# Side-chain replacements in a minibinder against a GIY-YIG nuclease family protein

The target is a GIY-YIG nuclease family protein.

Target sequence: MKVKNWEGWEPEWLKLVDHYQSAPAVPGVYIICADRAITRAVGIDDNGILTVGESDNLKRRLADFVRCARTNGATGHMAGWRFSFASFEKMFPLDTLYVSWCPTVDKATAYTKEGEMLGLYLADHYELPPLNYKFNWSPQEQ

Starting binder sequence: MKNEREEILEVAKEANEKADKLKGKISKERYKKLKKAIRKAIKGFLNNLSIIGSLEDFIKVFKRFAKKLFKQIEEAANQ

Predicted starting complex, target first:
């Protein structure tokens, strides 16, 4: 695994397509990263973070991500999200991605921890990870 | 939240003042790049402030943000 310098993140990094089903069906936070650095508007993200997310069920959330990436199966409200992911798939093929997760005691804790992690990313890169507007965060859900 | 925005704007003022003192002392290209980076950093931080859920988390993230921003200005001055 090549993700380094992410302060305080200790969970193991696993190949997404090989291990996403191993995630526990519990609340938690997760990170999906590319196998390479990502250019940002200012500077470079050497960790290649594509998204930081949270869920009340890590197993379900990661399975949904992989399913949407493998299929054109998004419906209704998610059409724009699927389109945006398909564009990233050409640049960051699904089979090159890595995942890491950290269970939390409940959904509220996962939500708070995601915010802390995104805040740290924001401080380092002055914007959110590329996919964060499409997967876990919505202005209307706040 | 009002105080958080005011703190960010104070950092923006200080960062721009430090960058402006470099005009003519570094290349035009580096100066333009630095001013653009400061503008993007401040705008990005302000536009995403709502992601930070508590005052305690804001203080931690803001200190890190300010430290990184001023380090970039110092690096531009030393090149």
């Amino acid at each position: 695994m090549k993700v380094k310098n992410w302060e305080g993140w200790e969970p193991e990094w696993l190949k997404l397509v090989d291990h996403y089903q191993s995630a526990p069906a519990v609340p938690g936070v997760y990170i999906i990263c590319a196998d390479r650095a990502i250019t940002r508007a200012v500077g470079i993200d050497d960790n290649g973070i594509l998204t930081v997310g949270e869920s009340d069920n890590l197993k379900r959330r990661l399975a949904d991500f992989v399913r949407c990436a493998r299929t054109n199966g998004a419906t209704g409200h998610m059409a724009g999200w699927r389109f945006s992911f398909a564009s990233f798939e050409k640049m960051f093929p699904l089979d090159t991605l890595y995942v890491s997760w950290c269970p939390t005691v409940d959904k509220a804790t996962a939500y708070t921890k995601e915010g802390e992690m995104l805040g740290l990313y924001l401080a380092d890169h002055y914007e959110l990870p590329p996919l964060n507007y499409k997967f876990n965060w919505s202005p209307q859900e706040q | 939240m009002k105080n958080e925005r005011e703190e960010i704007l104070e950092v923006a003022k200080e960062a721009n003042e430090k960058a402006d003192k470099l005009k003519g002392k570094i290349s035009k290209e580096r100066y333009k790049k630095l001013k653009k980076a400061i503008r993007k950093a401040i705008k990005g931080f302000l536009n995403n402030l709502s992601i930070i859920g508590s005052l305690e988390d804001f203080i931690k993230v803001f200190k890190r943000f300010a430290k990184k921003l001023f380090k970039q200005i110092e690096e531009a001055a030393n090149q």

All structures and binding effects described here are computed estimates that await experimental confirmation.

## Round 1: L69F

The prediction places the binder replacement L69F below the starting design, which remains the incumbent. L69, in helix 3, only grazes target Y126, and the variant has no reliably modelled binding mode. So marginal a contact does not explain the loss, although the larger ring may disturb the binder's own packing.

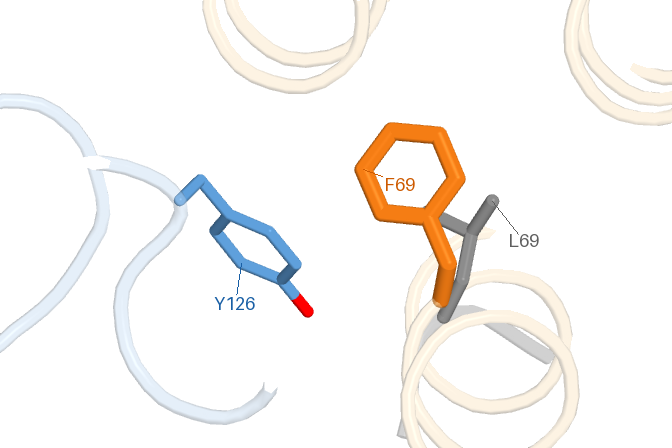
L69F beside target Y126, with the old side chain in gray, the new one in orange and target residues in blue. In every panel, a dashed line is a polar contact in that particular model; the discussion ignores those that don't recur across predictions.

## Round 2: N48G

The binder bearing N48G is expected to hold the target less well than the incumbent. N48, in helix 2, rests against target L122 and L128 and hydrogen-bonds to target Y133, whereas the variant cannot be placed with confidence. Glycine removes the side chain that makes these contacts and may also loosen the helix.

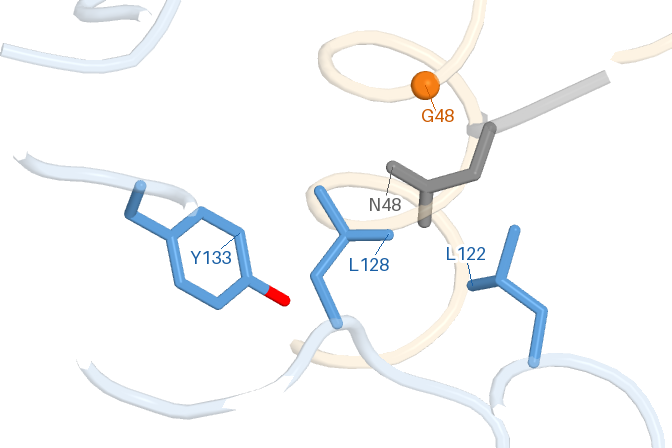
N48G with target L122, L128 and Y133.

## Round 3: N48Y

In the model, N48Y seems to hurt binding, and asparagine is retained. Tyrosine can both pack and hydrogen-bond, yet no dependable complex emerges. Its ring is plausibly too large for the space beside target L122 and L128.

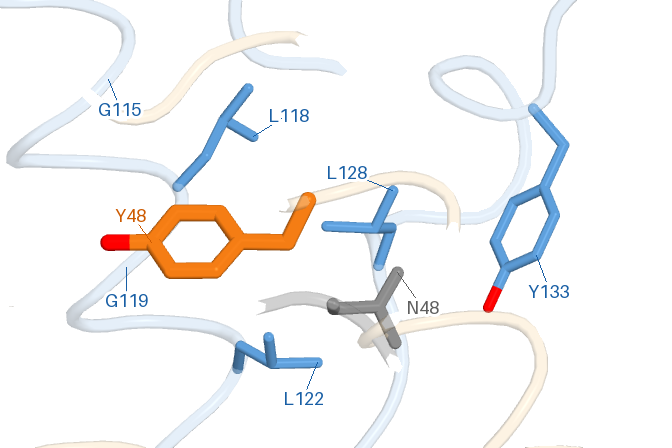
N48Y among target residues including L118, L122, L128 and Y133.

## Round 4: A41L

With A41L, the computed hold on the target is far looser. Binder A41, in helix 2, lies against target Y126, and the leucine variant's position is uncertain. A methyl group probably allows a close approach that a longer, branched side chain obstructs.

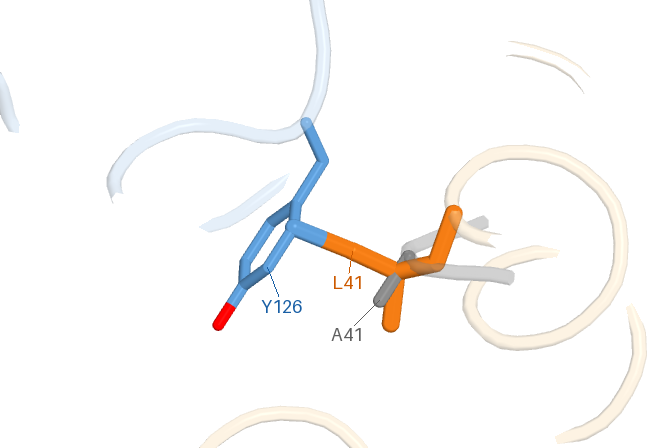
A41L next to target Y126.

## Round 5: R64I

By calculation, R64I appears to compromise binding severely. R64, in helix 3, forms salt bridges with target E7 and D124 while lying along target L120 and A123. No credible arrangement is found with isoleucine, which is hydrophobic but lacks the reach and positive charge that this site seems to require.

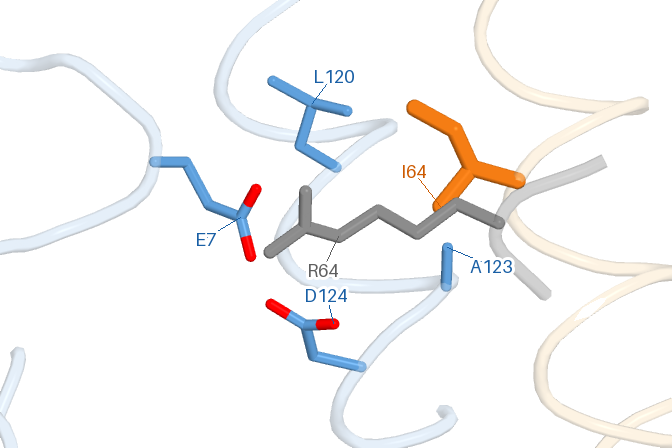
R64I with target E7, L120, A123 and D124.

## Round 6: G53P

Modelling places G53P above the incumbent, and the replacement is carried forward. G53, in a binder loop, has no persistent contact with the target, whereas proline sits against target T112, G115 and E116. Its ring likely covers helix surface left open by G115, and its restricted backbone may also steady the loop.

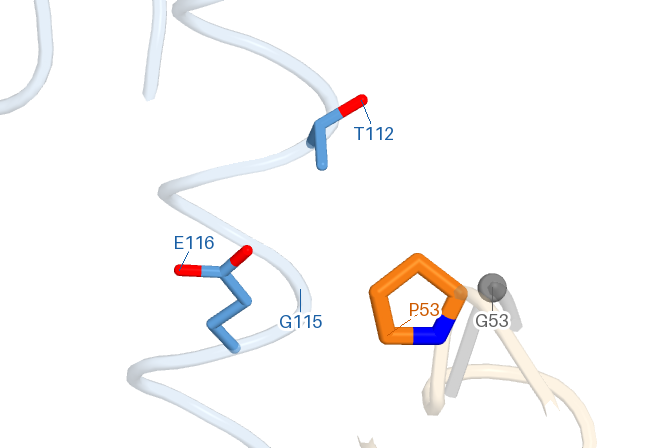
G53P with target T112, G115 and E116.

## Round 7: R64H

The binder bearing R64H is predicted to adhere far worse than the new incumbent. Arginine's contacts around target D124 give way to an ill-defined complex. Histidine is shorter and mostly uncharged at neutral pH, so polarity alone appears to be a poor substitute for a salt bridge.

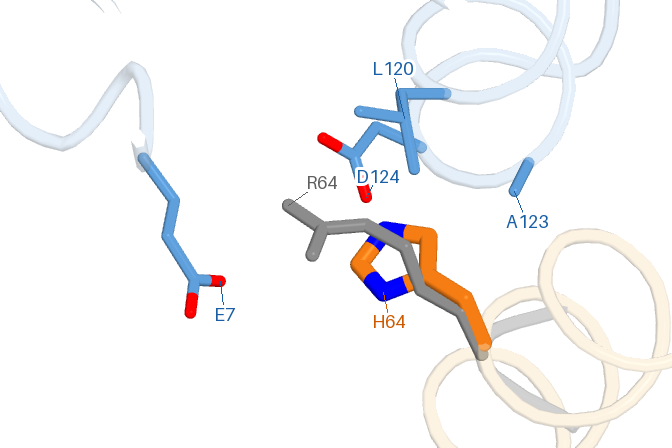
R64H laid onto the earlier design's pose, with target E7, L120, A123 and D124.

## Round 8: A41L

A41L, now in the presence of P53, seems to hurt modelled binding greatly. Alanine's contact with target Y126 is again exchanged for an uncertain placement. The added loop contacts apparently cannot offset the presumed crowding, and alanine stays.

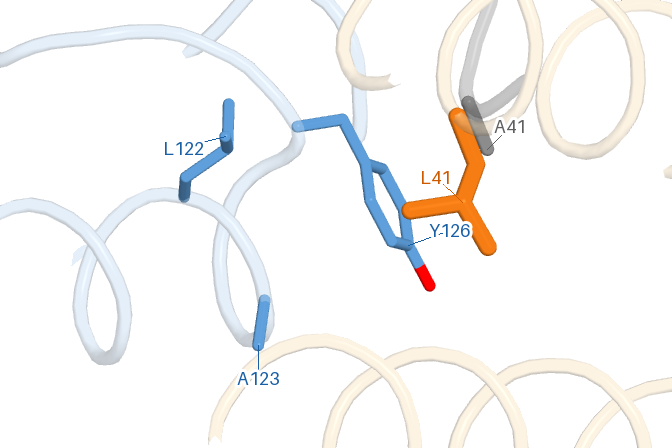
A41L superimposed on the earlier design's pose, with target L122, A123 and Y126.

## Round 9: F45A

The replacement F45A leaves the predicted grip much looser. F45, in helix 2, presses against target L122, and the alanine variant yields no trustworthy complex. Removing the ring probably sacrifices buried nonpolar surface that a methyl group cannot supply.

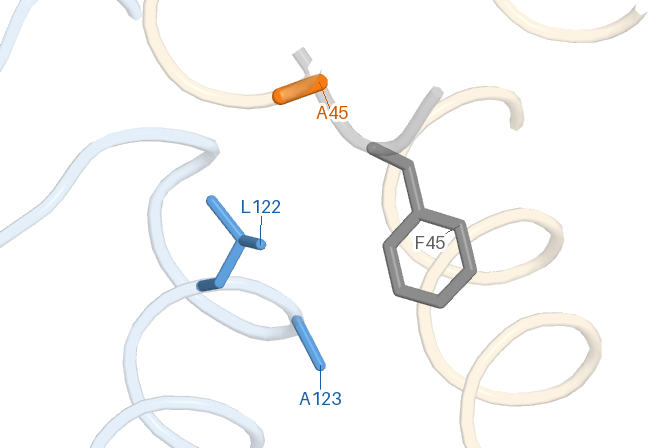
F45A with target L122 and A123.

## Round 10: K40L

According to the calculation, K40L appears to boost binding, and it joins G53P in the incumbent. At this helix 2 position, both lysine and leucine touch target V42. Since the partner is unchanged, the gain plausibly comes from matching valine with a wholly nonpolar side chain, which brings no charge to the contact.

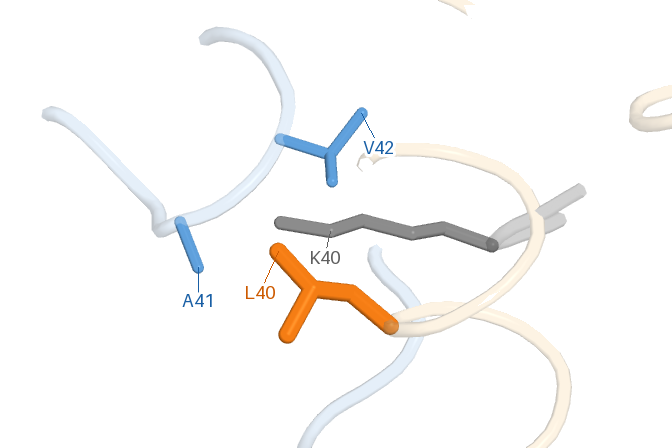
K40L with target A41 and V42.

## Round 11: N48I

The prediction puts N48I far below the incumbent. Binder N48 still meets target L122 and L128, though it no longer shows the hydrogen bond to target Y133. Isoleucine might seem suited to these leucines, but gives no reliable binding mode. Taken with glycine and tyrosine, this suggests that asparagine's particular size, shape and polarity suit the site.

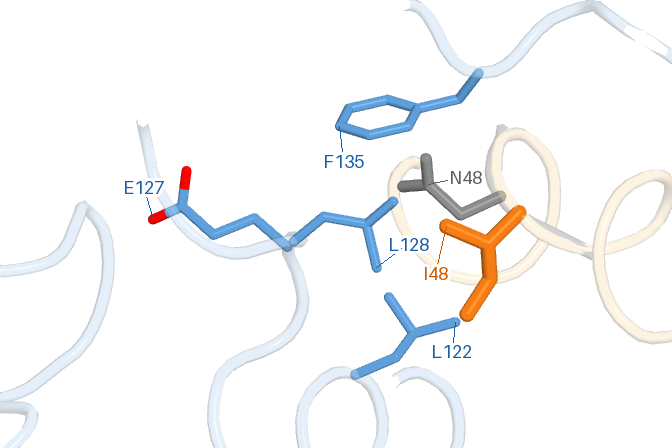
N48I laid onto the earlier design's pose, with target L122, E127, L128 and F135.

## Round 12: A37V

The binder bearing A37V is expected to hold the target about as well as the incumbent, which keeps alanine. Either residue contacts target V42 from helix 2. There appears to be room for valine, but its extra bulk finds no new partner.

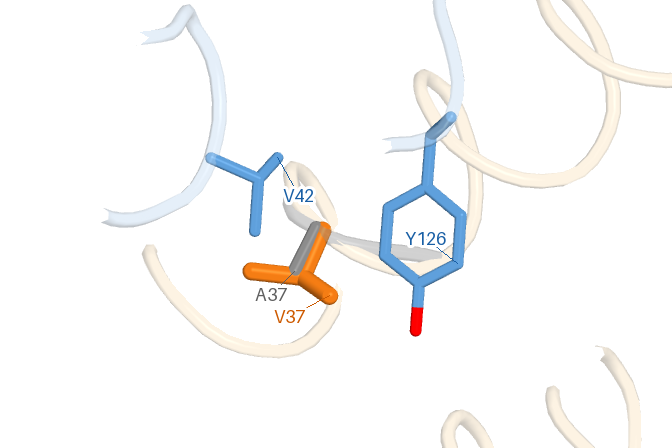
A37V with target V42 and Y126.

## Round 13: G44W

In the model, G44W seems very harmful to binding. G44, in helix 2, only brushes target L122 and Y126, and the tryptophan variant cannot be positioned reliably. Sparse contact at a glycine need not indicate a cavity: the helix may pass too close to the target to admit an indole ring.

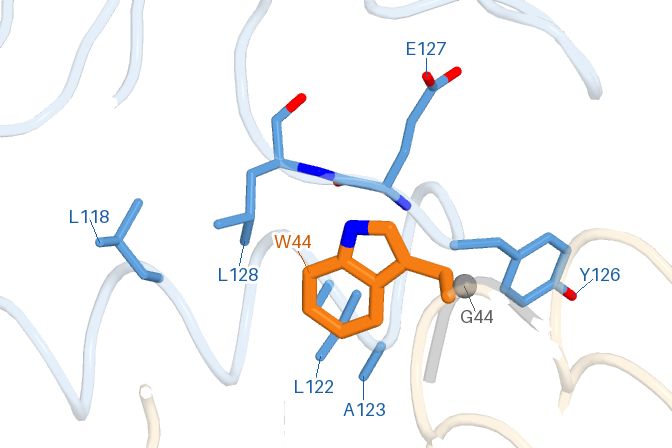
G44W superimposed on the earlier design's pose, with target residues including L122, Y126 and L128.

## Round 14: P53T

With P53T, the computed hold is far looser, so proline is kept. The loop's contacts with target T112 and G115 are lost, threonine makes no lasting ones of its own, and the binder shifts on the target. Since glycine also ranks below proline, the ring's fit, its rigidity or both probably matter.

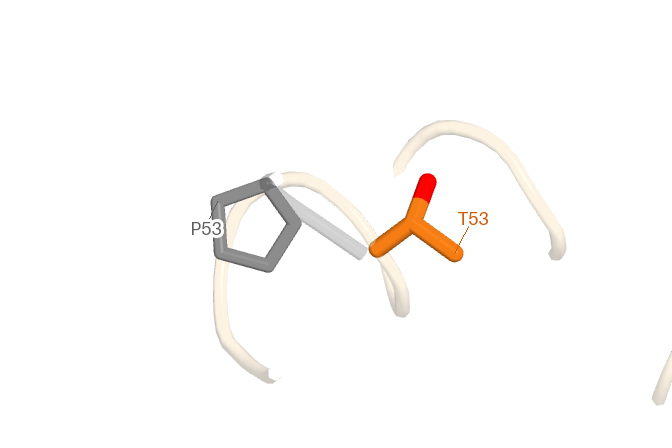
P53T with the old binder laid onto the new pose and no target residue near enough to be drawn.

## Round 15: I51R

By calculation, I51R appears to weaken binding sharply. I51, in helix 2, lies against target L118, while the arginine variant has no well-defined placement. A long, charged side chain is presumably costly to bury in this nonpolar contact.

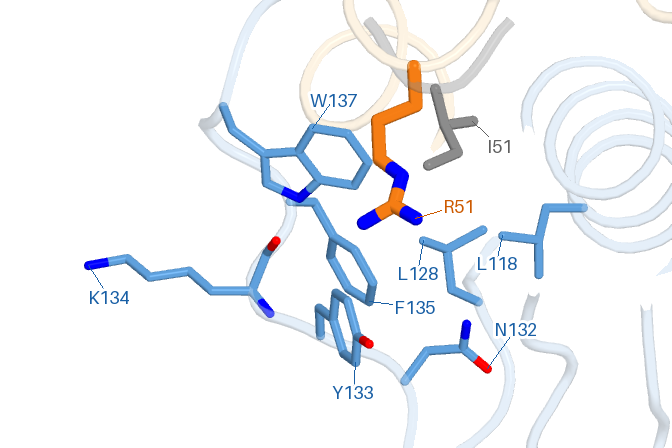
I51R laid onto the earlier design's pose, with target residues including L118, L128, Y133 and F135.

## Round 16: S50E

Modelling ranks S50E far below the incumbent. S50, in helix 2, makes only glancing contact with target F135, and no dependable complex is obtained with glutamate. A larger, charged group may be unwelcome near that aromatic ring, but the contacts do not account for the size of the loss.

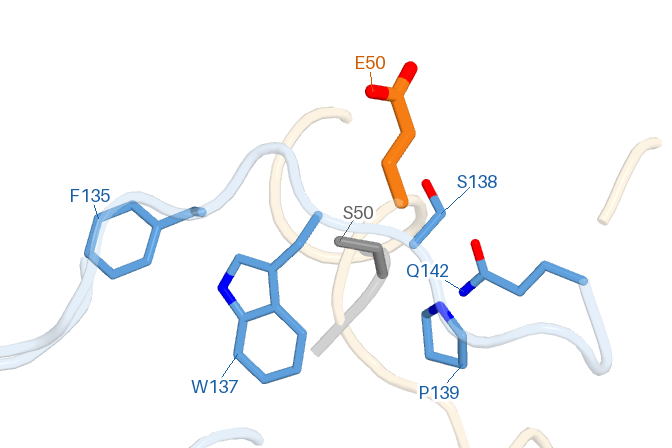
S50E superimposed on the earlier design's pose, with target F135, W137, S138, P139 and Q142.

## Round 17: R64E

The binder bearing R64E is predicted to stick far worse than the incumbent. Binder R64 here touches target N5, L120 and A123 and forms a salt bridge with target D124, whereas the variant's placement is unresolved. Glutamate would be expected to repel D124. Because isoleucine and histidine also fare badly, the loss of a long, positive side chain is the likelier common cause.

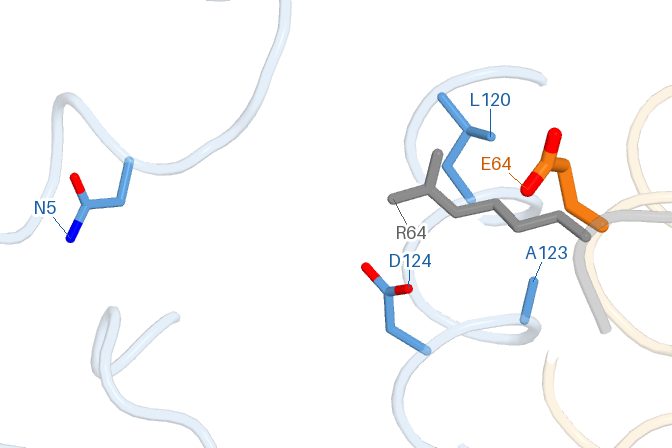
R64E with target N5, L120, A123 and D124.

## Round 18: D57I

The replacement D57I tightens the predicted hold and enters the incumbent. D57, in helix 3, sets its negative charge close to target E116; isoleucine keeps the contact without the charge. In addition, binder K60 gains a salt bridge with E116, and binder V61 gains contact with target L120. Relief of repulsion plausibly lets this stretch of helix settle against the target.

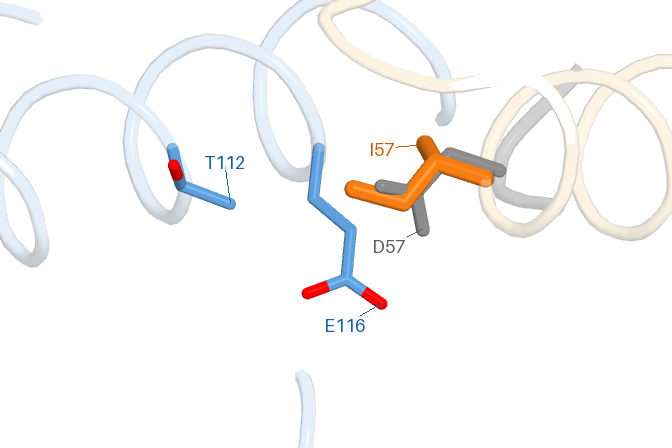
D57I with target T112 and E116.

## The final design and what the target favors

The best design of the series carries K40L/G53P/D57I. It ranks far above the start in predicted binding, and its interface is modelled with confidence.

Final binder sequence: MKNEREEILEVAKEANEKADKLKGKISKERYKKLKKAIRLAIKGFLNNLSIIPSLEIFIKVFKRFAKKLFKQIEEAANQ

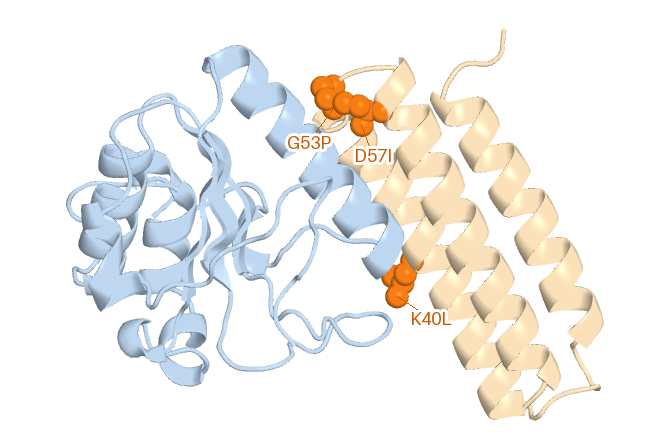
The whole final complex, with the target in pale blue, the binder in pale orange and side chains that differ from the start as orange spheres.

The predictions favor nonpolar binder side chains matched to the space available: L40 against target V42, F45 against target L122, and I51 against target L118 and L128. They also favor a loop proline at binder position 53, over target T112 and G115, and asparagine at position 48, beside target L122 and L128. Binder position 37 accepts alanine or valine.

Along helix 3, the target's acidic residues appear to call for an uncharged, nonpolar side chain at binder position 57 and arginine at position 64. Binder K60 pairs with target E7 and E116, while binder V61, F65, K68 and Q72 cover the target surface from G119 to Y126, although none of these five is varied here.

The predictions disfavor added bulk at binder positions 41 and 44, phenylalanine at 69, and truncation at 45 or 48. They likewise argue against arginine at 51 and against acidic side chains at 50, 57 and 64.